# Nanobody variants against an EthD domain-containing protein

A helical methionine marks the binding site on the target, an EthD domain-containing protein. The site also takes in an alanine-rich helix and the hydrophobic side chains of a strand. All structures here are generated by a model, and the effects on binding are predicted from them rather than measured.

Target sequence: MAKLVALYNVPADRNAFDAYYFEKHIPLAKSIPGLRRYEVSVGSVASAKGESPYALAAILSFDSLDALQQAMTTPEAAATTADLQNFAQAGVELLVFDTKEV

Starting nanobody sequence: QWQLVESGGGLVQAGGSLRLSCTASGFTFSKVNVAWYRQTAGNEREWVAFIFLLGLILYAKSVKGRFTISRDNAKNTVYLQMNSLKPEDTAVYYCATVTYDPERGEVDEYWGQGTPVTVSS

Modelled complex:
């Protein structure tokens, strides 16, 4: 399984962020081919460094790094990443990695 | 008029380096994802490197560690630095972008004309 993780910074207006994310962004992101699982954090995102800079963490799962890379070249993924400008003005960090069970 | 122009291709010896440029006119690269693709004669286009508007970068396995994609928003330009070139890297290189209008729900693709790269053994 390969993961794309989005760590969203605390927005200026949390209600506006949540409204757009759940009503507009998630449906768009669900259209990405090869997406196997899509999880979002519930409640606070805690940090050991004091105040957490993150309001929401999203985890998107794919079968492999190759499947994730192929998915990211699609128009659906391009639209999803371009849509970040519409609600994630406070910033977002995107992380991509492969996984193995240990 | 929205255009992408590639440059920097040419002939180079194996082990050499080239730097490709992709410059946009008529739109702003900082608001879009940009990809490099390559194509050899008689084959399908193969993606090479992807840079997302938020700085996430992905490379094809065949080029990872040798190629570096970067963006200069002030020059409206994306680069592909190609090091340790191999004859297998011989291809026409294209830059491409996809835009999304959330009000219209429209996705648009834009492609450059291509810049040829030849790596001699």
């Amino acid at each position: 399984m390969a993961k794309l993780v989005a760590l969203y910074n605390v927005p200026a207006d949390r209600n506006a962020f949540d409204a757009y994310y759940f009503e507009k962004h998630i449906p768009l992101a669900k259209s990405i081919p090869g997406l196997r699982r899509y999880e979002v954090s519930v409640g606070s995102v805690a940090s050991a460094k004091g105040e957490s800079p993150y309001a929401l963490a999203a985890i998107l799962s794919f079968d492999s790094l190759d499947a994730l890379q192929q998915a990211m070249t699609t128009p659906e993924a391009a639209a999803t990443t371009a849509d970040l400008q519409n609600f994630a003005q406070a910033g977002v960090e995107l992380l991509v990695f492969d996984t193995k069970e240990v | 008029q929205w255009q992408l122009v590639e440059s920097g291709g040419g002939l180079v010896q194996a082990g050499g380096s080239l730097r490709l440029s992709c410059t946009a006119s008529g739109f702003t690269f900082s608001k879009v994802n940009v990809a490099w693709y390559r194509q050899t004669a008689g084959n399908e286009r193969e993606w090479v490197a992807f840079i997302f508007l938020l700085g996430l970068i992905l490379y094809a396995k065949s080029v990872k560690g040798r190629f570096t994609i970067s963006r200069d928003n002030a020059k409206n330009t994306v680069y592909l630095q190609m090091n340790s070139l191999k004859p297998e890297d011989t291809a026409v290189y294209y830059c491409a972008t996809v835009t999304y209008d959330p009000e219209r729900g429209e996705v648009d693709e834009y492609w450059g004309q291509g810049t040829p790269v030849t790596v001699s053994s």

Numbering is sequential along each chain, without an antibody scheme. Each mutant is made from the running best, initially the starting nanobody, and is compared with it.

## CDR2 and CDR3 hydrophobic contacts

The first mutant, K to T at position 31 in CDR1 with L to M at position 58 in CDR2, is predicted to be neutral. Threonine loses the backbone hydrogen bond to target Q85 and only grazes that residue. Position 58 trades target M72 and V96 for L68 and Q69, suggesting that another nonpolar side chain can find alternative packing.

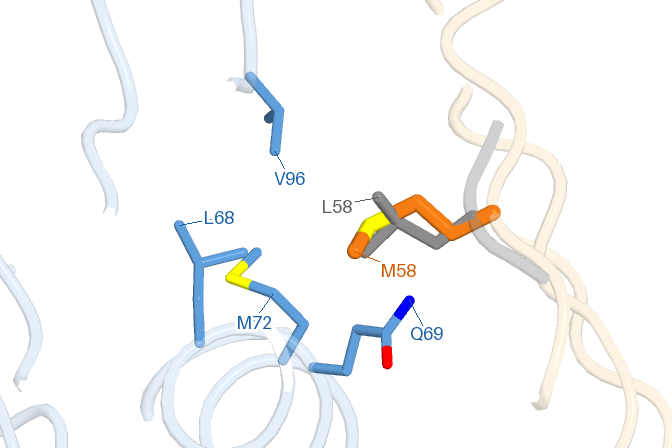
L to M at position 58, with the old side chain in gray, the new one in orange, and target L68, Q69, M72 and V96 in blue. Here and below, any dashes link polar atoms that lie close in one sampled model; the text goes by what most predictions agree on, which may be fewer bonds.

L to N at position 58 gives a poorer predicted binder. Leucine rests against target M72 and V96, whereas the mutant has no reliable modelled pose. Asparagine is similar in size, but its polar amide is probably costly to bury against these residues.

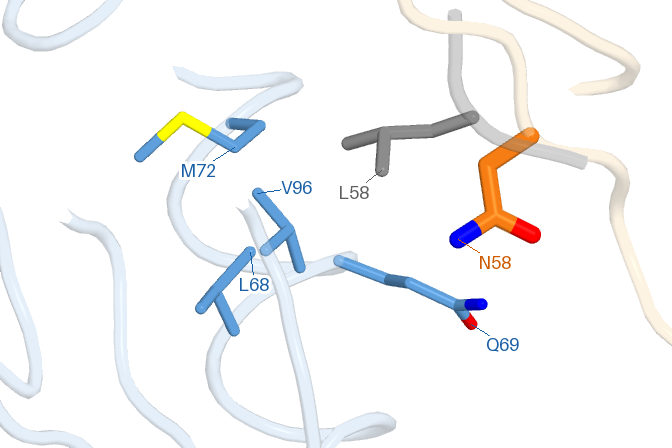
L to N at position 58, with target L68, Q69, M72 and V96.

In CDR3, Y to F at position 100 is predicted to destabilize the complex. Tyrosine lies against target L28 and A79, and without its hydroxyl the nanobody's placement becomes uncertain. Phenylalanine could in principle pack the same way, so the contacts do not explain the result.

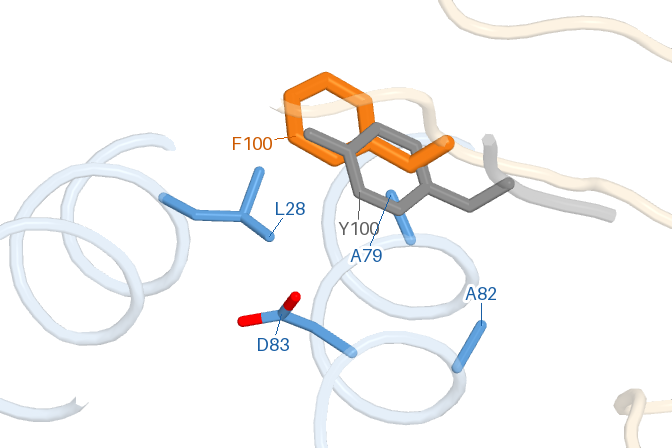
Y to F at position 100, with target L28, A79, A82 and D83.

For L to Q at position 56 in CDR2, the predicted effect is negative. Leucine meets V96 on the target strand, and the mutant yields no dependable pose. A valine side chain offers no hydrogen-bond partner, which may disfavor glutamine's amide.

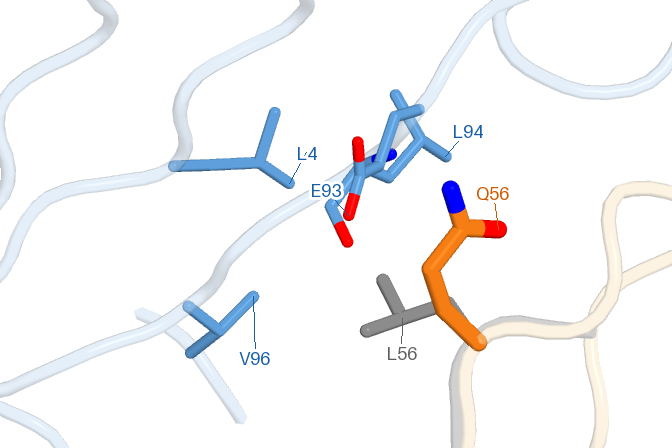
L to Q at position 56, laid onto the earlier design's pose, with target L4, E93, L94 and V96.

P to S at position 102 in CDR3 leaves predicted binding about the same. Proline only brushes target Y20, D83 and N86, and serine makes no lasting contact, so there appears to be little to lose.

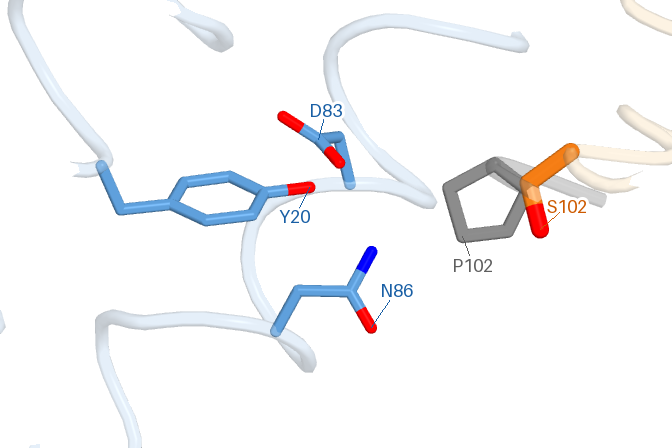
P to S at position 102, with target Y20, D83 and N86.

Combining F to M at position 50 in CDR2 with Y to D at position 100 is predicted to be deleterious. The original rings pack against target M72 and against L28 and A79, respectively, while the mutant cannot be placed with confidence. A carboxylate may be unwelcome beside nonpolar L28 and acidic D83 of the target, although this mutant alone cannot separate the changes.

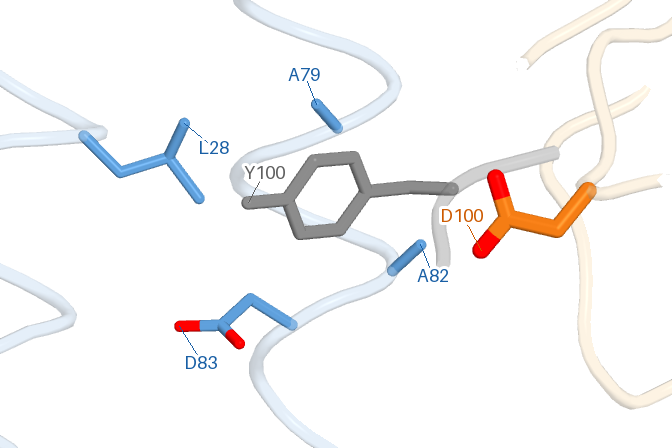
Y to D at position 100, laid onto the earlier design's pose, with target L28, A79, A82 and D83.

## CDR2 and the rim of the site

L to A at position 53 with L to M at position 54, both in CDR2, has a neutral predicted effect. Alanine gives up the packing against target Q85, while methionine keeps target V92 and adds L84. The gain may offset the loss, and neither change is kept.

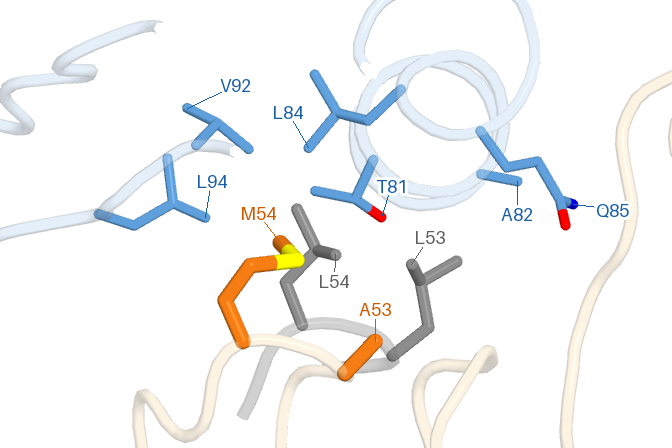
L to A at position 53 and L to M at position 54, with target residues including L84, Q85 and V92.

The mutant with Y to D at position 59 in CDR2 is expected to be a weaker binder. Y59 hydrogen-bonds to target Q69 through its backbone, and the mutant's pose is uncertain. Aspartate has the same backbone atoms, so that bond alone does not explain the outcome; the ring may help hold this segment in place.

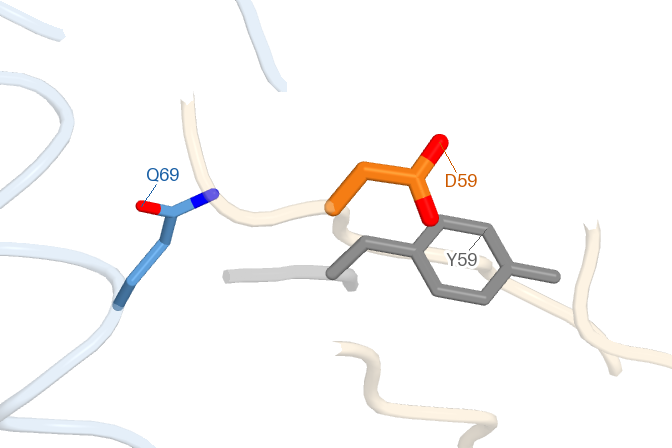
Y to D at position 59, with target Q69.

E to Y at position 109 in CDR3 is predicted to be neutral. Glutamate only skims target P75, and tyrosine touches P75 and A78 just as lightly. Elsewhere, binder V107 gains packing against target A79 while binder F50 loses target M72, possibly an even exchange.

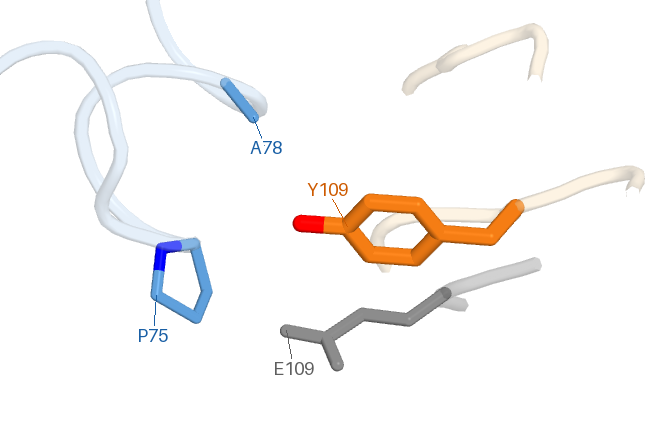
E to Y at position 109, with target P75 and A78.

L to I at position 58 gives a comparable predicted binder. Isoleucine keeps target M72 but not V96, and binder F50 loses its packing against M72. Retaining a nonpolar side chain seems to matter more here than reaching V96.

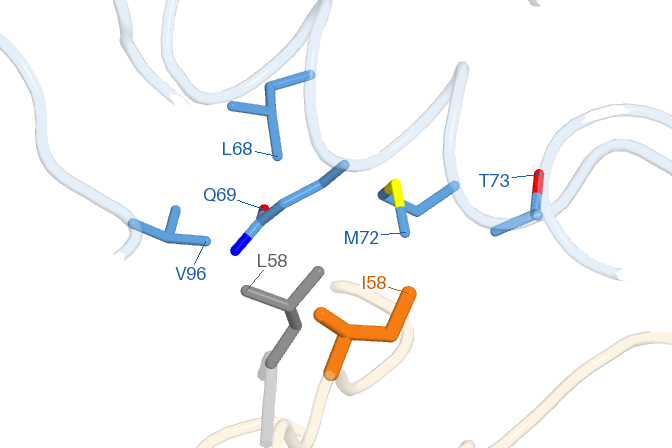
L to I at position 58, with target L68, Q69, M72, T73 and V96.

S to G at position 30 in CDR1 is predicted to leave the complex about as stable. Neither residue holds a contact with the target. Packing is lost between binder F52 and target T81, and between binder L54 and target V92, at no evident cost. The starting nanobody remains the running best.

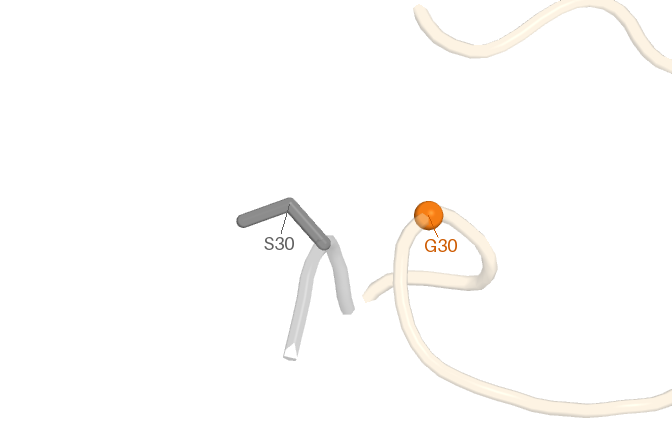
S to G at position 30, with no target residue near enough to be drawn.

## The helical surface from target M72 to D83

F to M at position 50 together with Y to G at position 100 is predicted to be neutral and is not carried forward. Binder M50 meets target M72 and T73, while glycine gives up the tyrosine's contacts. Binder L58, V98 and P102 gain packing against target Q69, P75 and D83, respectively, which may compensate, although binder L54 loses target V92. This mutant differs from the earlier M50 mutant only at position 100, so in that background aspartate fares worse than having no side chain.

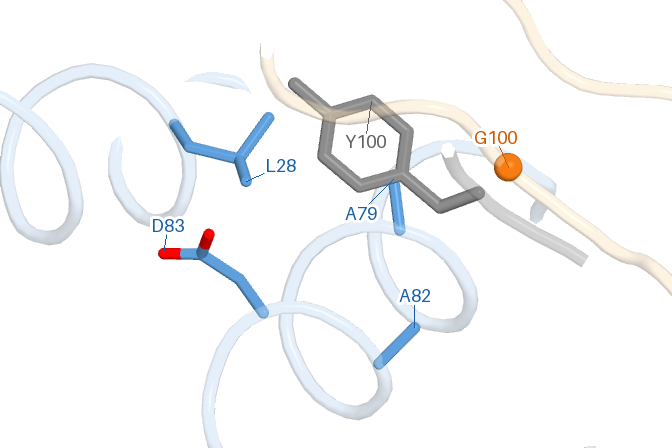
Y to G at position 100, with target L28, A79, A82 and D83.

F to L at position 50 with F to N at position 52, both in CDR2, is predicted to stabilize the complex, and this mutant becomes the running best. Leucine keeps the contact with target M72. F52 packs against target M72 and T81, whereas asparagine only grazes T81 and L94, and binder L53 gains packing against T81. Removing the bulky rings may let CDR2 settle more comfortably, but neither change can be credited alone.

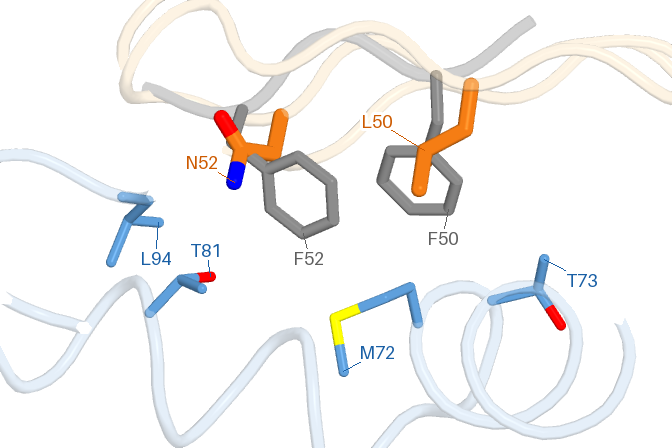
F to L at position 50 and F to N at position 52, with target M72, T73, T81 and L94.

L to H at position 53 with Y to R at position 100 gives a far poorer predicted binder. In the running best, L53 lies against target T81 and A82, and Y100 covers target L28, A79, A82 and D83. No trustworthy pose emerges for the mutant. Bulky polar or charged groups probably suit this largely nonpolar surface poorly, even with D83 available to arginine.

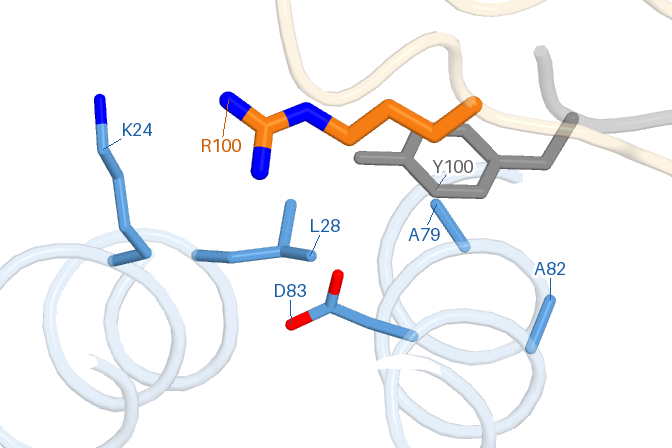
Y to R at position 100, with target K24, L28, A79, A82 and D83.

V to I at position 107 in CDR3 is predicted to be beneficial and joins the running best. Valine packs against target P75 alone, while isoleucine extends to E76 and A79. Its extra carbon plausibly fills space at the start of this helix. Binder framework residue Y37 also gains a hydrogen bond to the backbone of target T73.

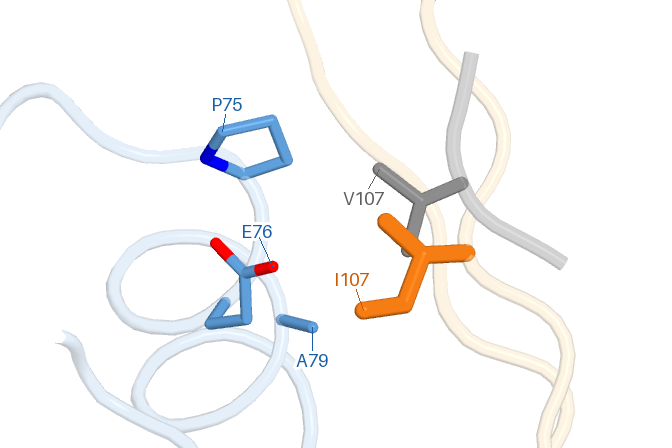
V to I at position 107, with target P75, E76 and A79.

## The patch around target L68, Q69 and M72

N to D at position 33 in CDR1 with L to K at position 58 is predicted to destabilize the complex greatly. N33 packs against target A78 and hydrogen-bonds to its backbone and to T81, whereas aspartate hardly reaches either. L58 packs against target Q69 and M72, but lysine only skims T73. The nanobody shifts: its T28, L53 and L54 find new contacts, while K31 loses its bond to target Q85, and Y37 and W47 lose target T73. Aspartate cannot donate the amide's hydrogen bonds, and lysine brings charge to a mostly nonpolar patch, so either change could be responsible.

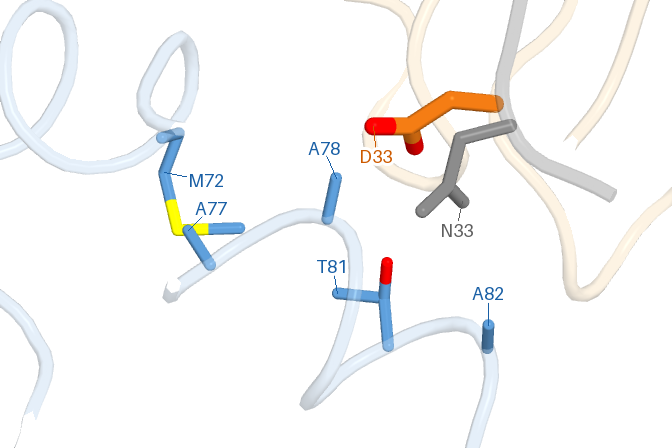
N to D at position 33, with target M72, A77, A78, T81 and A82.

L to F at position 58 gives a better predicted binder and is carried forward. Phenylalanine retains target Q69 and M72 and adds L68. Its broad nonpolar ring probably covers the patch more fully, outweighing the loss of the hydrogen bond from binder N33 to the backbone of target A78.

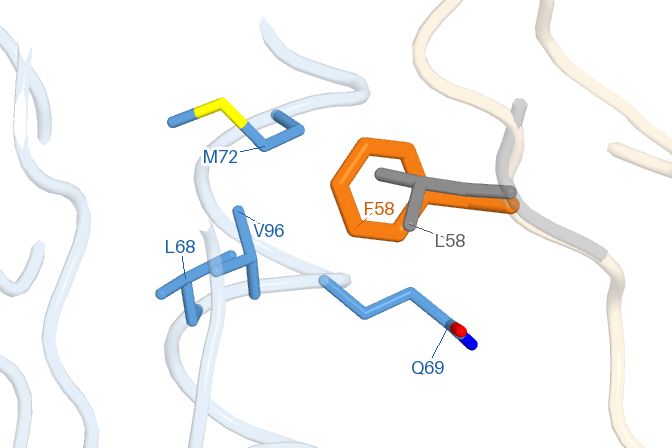
L to F at position 58, with target L68, Q69, M72 and V96.

For F to H at position 58 with E to M at position 109, the predicted effect is strongly negative. Histidine keeps target Q69 and M72 but loses L68, and methionine gives up a glancing contact with target P75. Position 109 is peripheral and tolerates tyrosine, so the more polar ring at 58 is the likelier cause, though it is not tested alone.

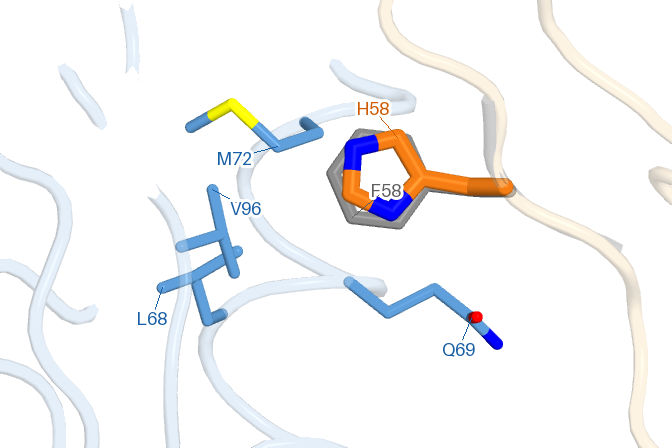
F to H at position 58, with target L68, Q69, M72 and V96.

## The whole interface

The best design overall carries F to L at position 50, F to N at position 52, L to F at position 58 and V to I at position 107. It is expected to be a much stronger binder than the starting nanobody, and its interface is modelled with confidence.

Final sequence: QWQLVESGGGLVQAGGSLRLSCTASGFTFSKVNVAWYRQTAGNEREWVALINLLGLIFYAKSVKGRFTISRDNAKNTVYLQMNSLKPEDTAVYYCATVTYDPERGEIDEYWGQGTPVTVSS

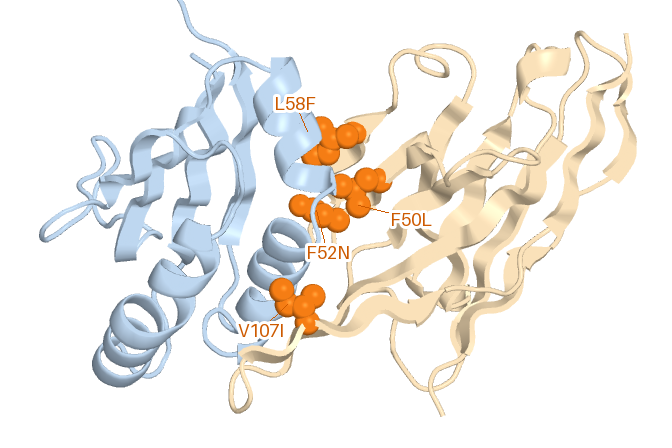
The final complex, with the target in pale blue, the binder in pale orange, and side chains that differ from the start as orange spheres.

The predictions favor nonpolar cover around target M72, with phenylalanine at binder position 58 and the smaller L50 and N52 pair in place of two phenylalanines. Binder L54 and L56 cover the target strand at V92, L94 and V96. Along the target helix from P75 to Q85, the favored design uses aliphatic L53, V98 and I107, together with Y100, which also reaches target L28. No tested replacement improves on that tyrosine, although glycine is tolerated alongside M50.

Around this core, binder W47 packs against target Q69 and T73, the backbones of binder K31 and Y59 hydrogen-bond to target Q85 and Q69, and binder K61 forms a salt bridge with target D66. Binder positions 30, 102 and 109 appear permissive. The predictions disfavor polar side chains at 56 and 58, aspartate at 59 and phenylalanine at 100. On the less certain evidence of paired changes, they also disfavor histidine at 53 and charge at 33, 58 or 100.